Researcher: A histidine with two arginines nearby marks this site on the phosphohistidine phosphatase SixA, from an unclassified Elusimicrobiota bacterium.

The target sequence is: MKLYLLRHGQSATASEAGVARDFDRPLSPLGRDDVHRMARYLAEQGARPGVILHSPLLRAAQTAEVALSVLKPSQGLEAFAPLANELPAEDLAAELTRRGAGIAELLAVGHQPQLGELLAHLAKVPFSLRPGGVAALEIKAEGPASFLWARNPEEIPA

The starting minibinder, 78 residues long, is: DFDGDDPDLAERFQRFLAEHPAERDRVLAKAREEVAARRRALGDDSDDEASRRFRRSFLQQQVWRHVRKAYHRWKRAQ

Modeller: Every structure and outcome here is predicted, with no binding measurements behind it. Each variant is compared with the reference, the best design so far. Initially, a binder loop meets target H8, R7 and R59, while helices 1 and 3 lie against the target loop around N85 and E86.

Researcher: What does R68->Y do in helix 3?

Modeller: Binder R68 hydrogen-bonds to the target's N85 backbone, rests against E86, L87, P88 and Q114, and forms a salt bridge with E117. Tyrosine is predicted to destabilize the complex. The variant cannot be placed reliably, so lost charge pairing is only a plausible cause.

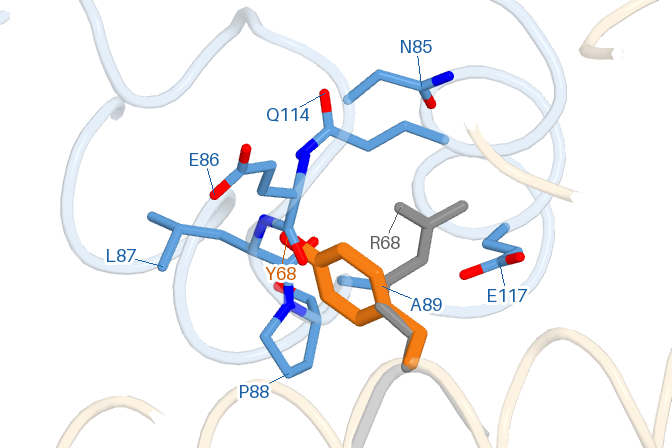
R68->Y overlaid on the reference pose, with the old side chain gray, the new one orange, and target residues, including N85 and E117, blue. Dashes in these pictures mark polar contacts in a single prediction; the text follows the consensus of the predictions, so the two can differ.

Researcher: And D6->T, in the loop?

Modeller: Binder D6 sits near another negative charge, target D22. Computed binding rises sharply, and this becomes the reference. T6 hydrogen-bonds to target N85 and nestles against it and H111, probably trading repulsion for a close polar fit.

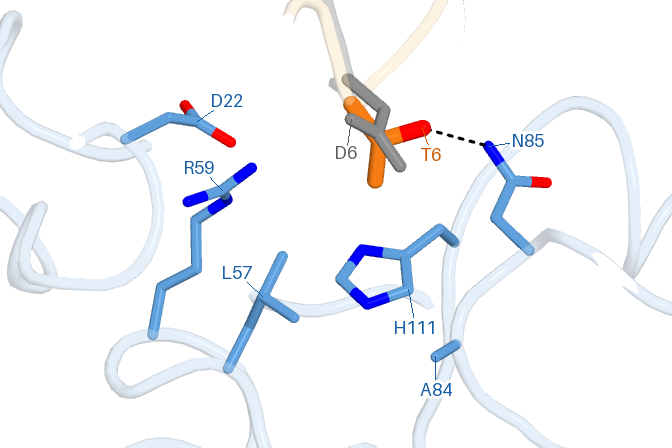
D6->T with target D22, N85 and H111.

Researcher: What about T6->Y/W64->Y?

Modeller: T6 has those contacts with target N85 and H111, while W64 in helix 3 leans on target P113. The pair is predicted to destabilize the complex greatly, leaving no dependable pose. Tyrosine may crowd position 6, but the two effects cannot be separated.

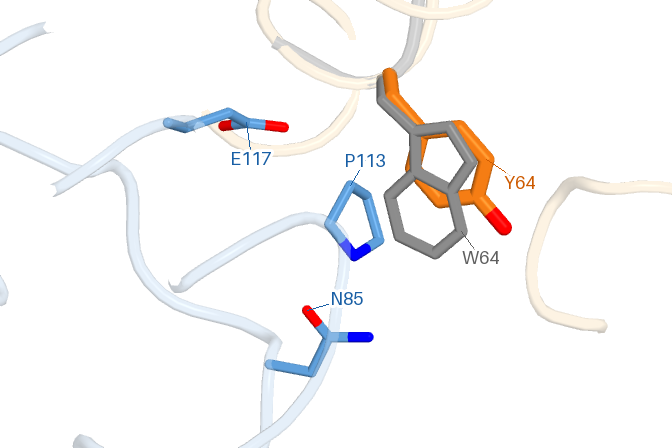
W64->Y overlaid on the reference pose, near target N85, P113 and E117.

Researcher: How does V67->A fare?

Modeller: V67, in helix 3, has no consistent contact with the target. Computed binding goes down. Alanine has none either, so contacts don't explain this; valine might support the binder's own fold.

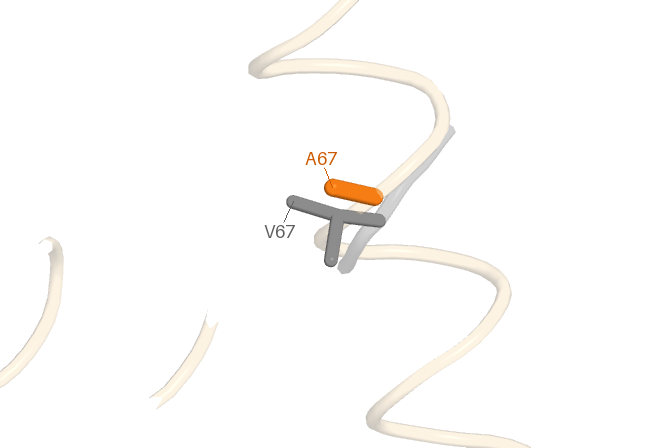
V67->A, with no target residue close enough to draw.

Researcher: And F13->M/K75->Q?

Modeller: F13 in helix 1 grazes target E86, and K75 in helix 3 forms a salt bridge with it. Together the mutations lower computed binding. M13 makes no lasting contact, and Q75 only brushes E86. Binder D5 also loses its hydrogen bond to target H8, and binder Y71 and H72 come away from target E86 and L87, respectively. The interface seems to loosen, though neither mutation can be singled out.

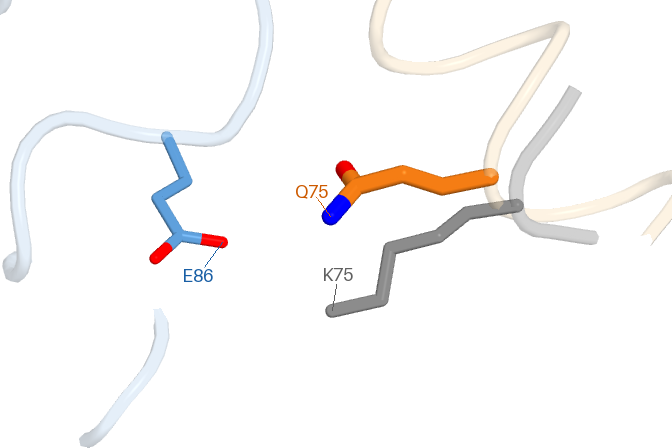
K75->Q beside target E86.

Researcher: What happens with F54->R/R65->I?

Modeller: Both are in helix 3, where F54 has no regular target partner and R65 lies against target E117. This variant is predicted to stabilize the complex, and both mutations enter the reference. R54 still has no partner, I65 keeps the E117 contact, and binder D8 stops touching target D22. These contacts reveal neither a clear cause nor which mutation matters.

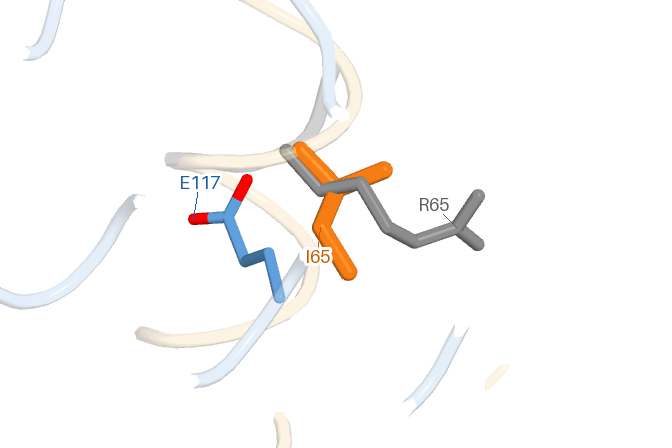
R65->I beside target E117.

Researcher: What about G4->N, in the loop?

Modeller: G4 only skims target Q112 and P113. Computed binding goes up, so N4 is carried forward. It hydrogen-bonds to target N85 and rests on P113. Binder F2 now meets P113 too, and binder D3 forms a salt bridge with target R7. Replacing flexible glycine with a hydrogen-bonding side chain may settle the whole loop.

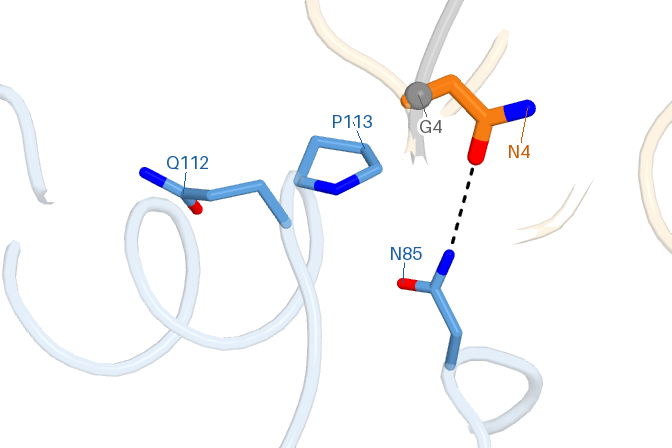
G4->N with target N85, Q112 and P113.

Researcher: And R68->W?

Modeller: R68 now hydrogen-bonds to the target's N85 side chain and the N85 and E86 backbone, touches L87, P88 and Q114, and pairs with E117. Computed binding falls steeply, and no trustworthy pose emerges. A rigid, neutral ring presumably cannot replace arginine's charge and multiple hydrogen-bond donors.

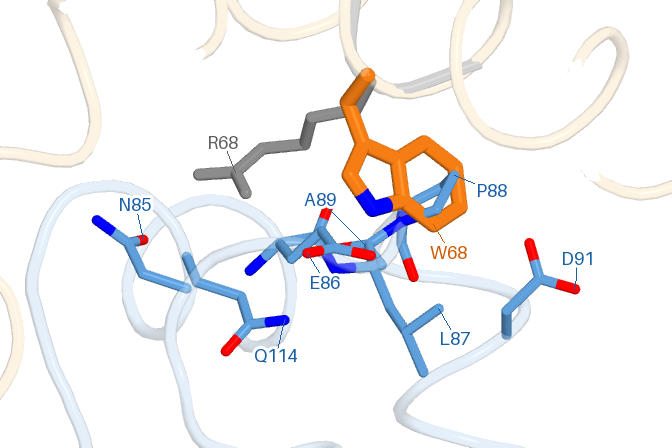
R68->W overlaid on the reference pose, near target N85, E86, L87 and P88.

Researcher: What does P7->H/L9->H do in helix 1?

Modeller: P7 sits against target D22, and L9 against target N85 and E86. The histidines are predicted to destabilize the complex severely. The binder's placement is too uncertain to read contacts from. Losing proline's rigidity, leucine's fit or both could be responsible.

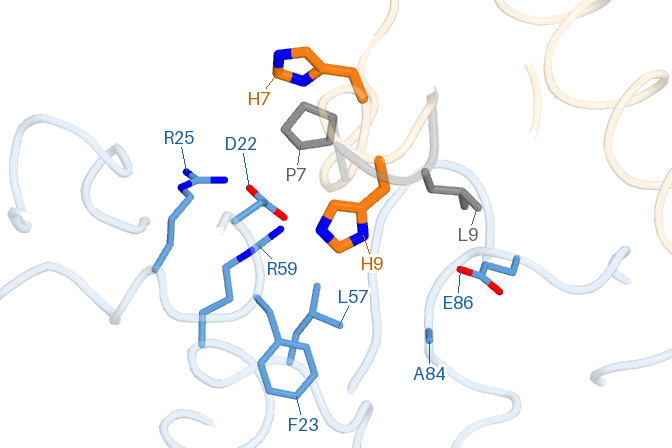
P7->H/L9->H with target residues including D22, A84 and E86.

Researcher: How about H72->F?

Modeller: H72, in helix 3, touches target L87, P88 and D91 and hydrogen-bonds to D91. There is a large drop in computed binding. Phenylalanine lies against target E86, L87 and P88 but cannot make that bond. Binder R76 gains a salt bridge to D91, while binder R68 rearranges its contacts and I65 leaves target E117. The polar ring probably helps position this helix.

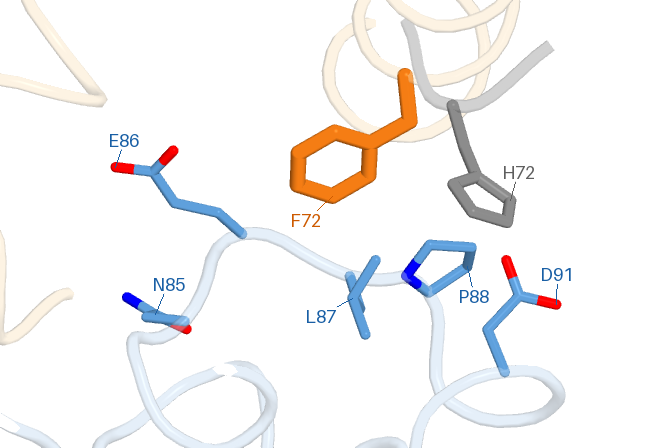
H72->F with target E86, L87, P88 and D91.

Researcher: And K75->L alone?

Modeller: K75 has its salt bridge with target E86. Computed binding is essentially unchanged, and the reference keeps lysine. Leucine hardly reaches E86, which suggests that this bridge is dispensable.

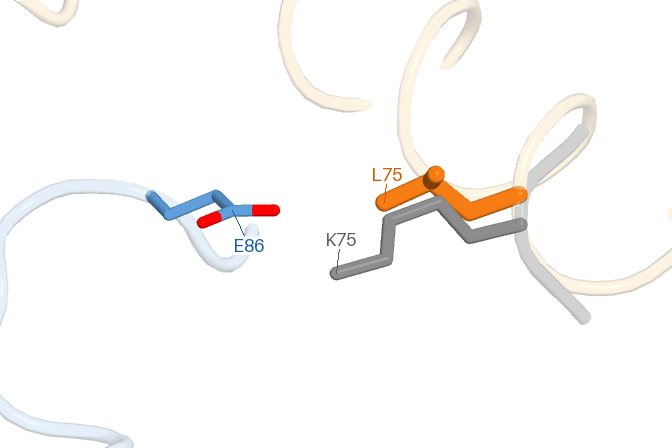
K75->L beside target E86.

Researcher: What about I65->N?

Modeller: I65 rests against target E117. Asparagine is predicted to destabilize the complex substantially. It still touches E117, but binder N4 loses its hydrogen bond to target N85, and binder Y71 leaves target E86. Asparagine is less suited to helices, so the effect may be indirect.

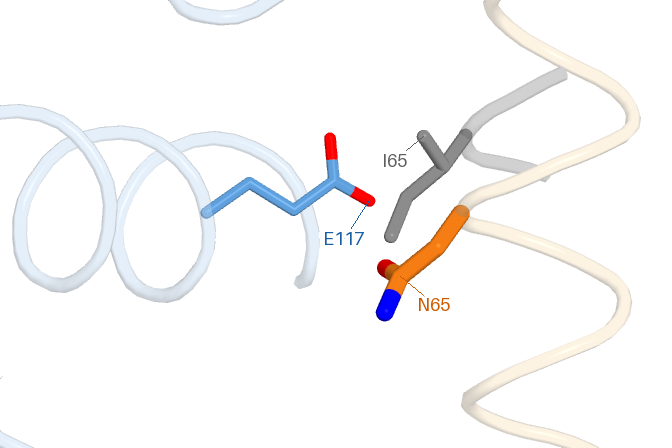
I65->N beside target E117.

Researcher: How does L9->R fare?

Modeller: L9 fits against target N85 and E86. Computed binding goes far down. Arginine instead hydrogen-bonds to the target's A84 backbone. Binder K75 loses its bridge to E86, while binder R76 gains one to target D91. The new polar contacts apparently cannot make up for leucine's packing.

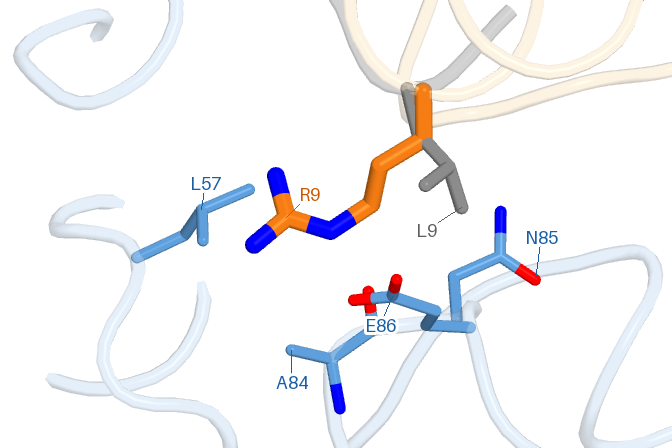
L9->R with target A84, N85 and E86.

Researcher: And L9->Y?

Modeller: This replaces the same leucine against target N85 and E86, and is predicted to destabilize the complex strongly. Tyrosine touches target A84 and E86 and hydrogen-bonds to E86, while binder R12 loses its salt bridge there. Like arginine, it gives up N85, so leucine's compact nonpolar shape may be what fits.

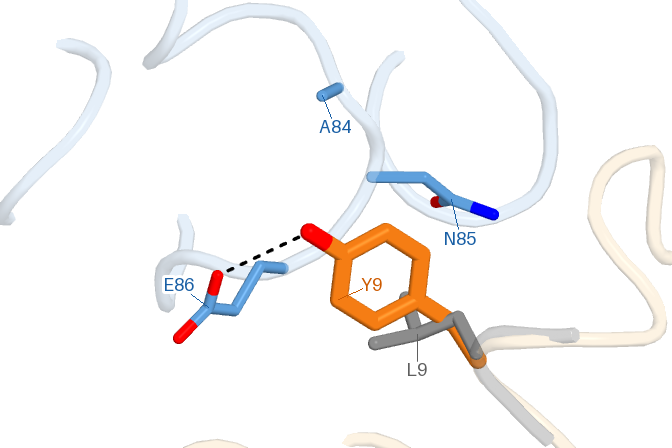
L9->Y with target A84, N85 and E86.

Researcher: What does R68->Y do in the present reference?

Modeller: R68 holds its hydrogen bonds to target N85 and E86 and its bridge to E117. Computed binding drops heavily. The pose shifts, with tyrosine hydrogen-bonding to target Q114 and the E86 and L87 backbone. Binder F58 reaches target P126, and binder Q61 reaches target S128 and L129, but binder F2 and T6 lose their packing. A neutral ring cannot form the salt bridge, and accommodating it seems to disturb the binder's loop.

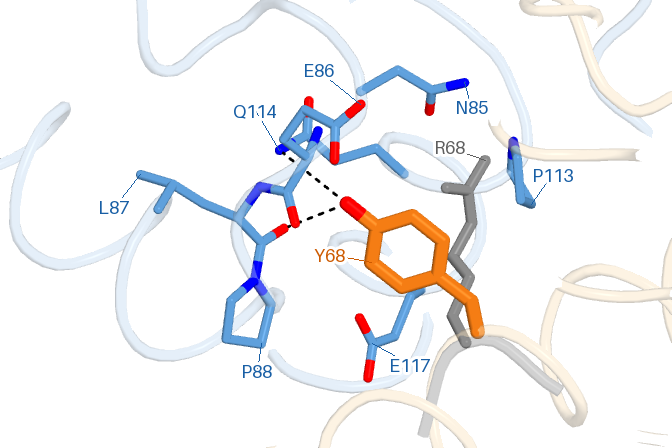
R68->Y near target N85, Q114 and E117, with the reference laid onto the variant's pose.

Researcher: And D5->Q, in the loop?

Modeller: D5 forms a salt bridge with target R7, hydrogen-bonds to H8, touches H111, and makes backbone-mediated hydrogen bonds with R59 and Q112. Glutamine is predicted to destabilize the complex greatly, with no reliable placement. Aspartate plausibly acts like a phosphate in this basic pocket, which a longer, neutral amide would do poorly.

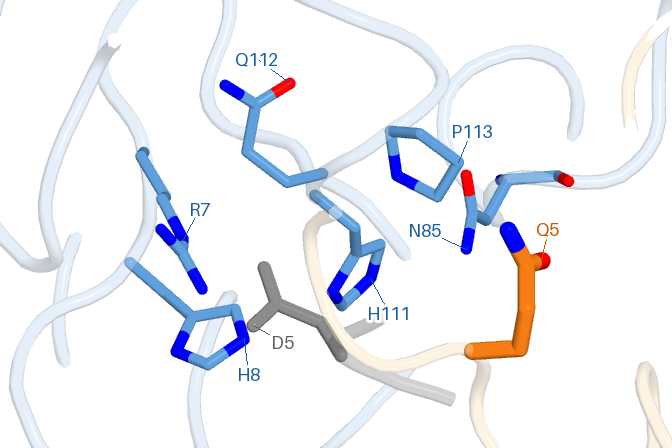
D5->Q overlaid on the reference pose, near target R7, H8, H111 and Q112.

Researcher: Which design comes out best overall?

Modeller: The one carrying G4->N/D6->T/F54->R/R65->I. Its computed binding is far above the start's, and its interface is confidently predicted.

Its sequence is: DFDNDTPDLAERFQRFLAEHPAERDRVLAKAREEVAARRRALGDDSDDEASRRRRRSFLQQQVWIHVRKAYHRWKRAQ

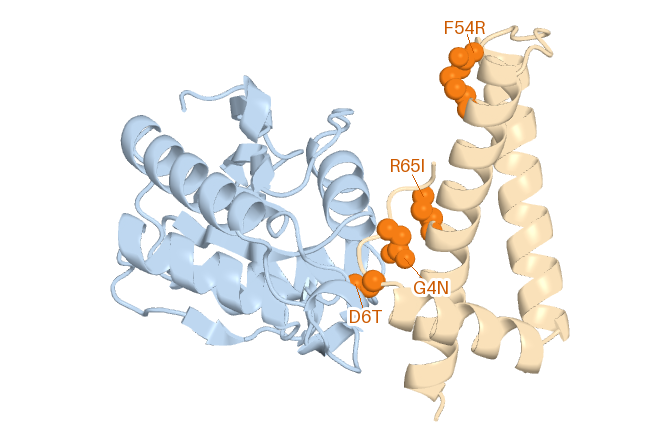
The final complex, with the target pale blue, the binder pale orange, and side chains that differ from the start as orange spheres.

Researcher: So what does this target want from a binder?

Modeller: In the binder's loop, the predictions favor aspartate at 5, facing target R7 and H8, flanked by small, neutral hydrogen-bonding residues that reach target N85: asparagine at 4 and threonine at 6. On the helices, they favor leucine at 9 against target N85 and E86, arginine at 68 linking that loop to target E117, and histidine at 72 for target D91. Isoleucine is preferred to asparagine at 65, and valine to alanine at 67. Binder R54 is supported only together with I65, and position 75 tolerates leucine.

They argue against a negative charge at 6 near target D22, glutamine at 5, larger polar side chains at 9, aromatic rings at 68, and a purely nonpolar ring at 72.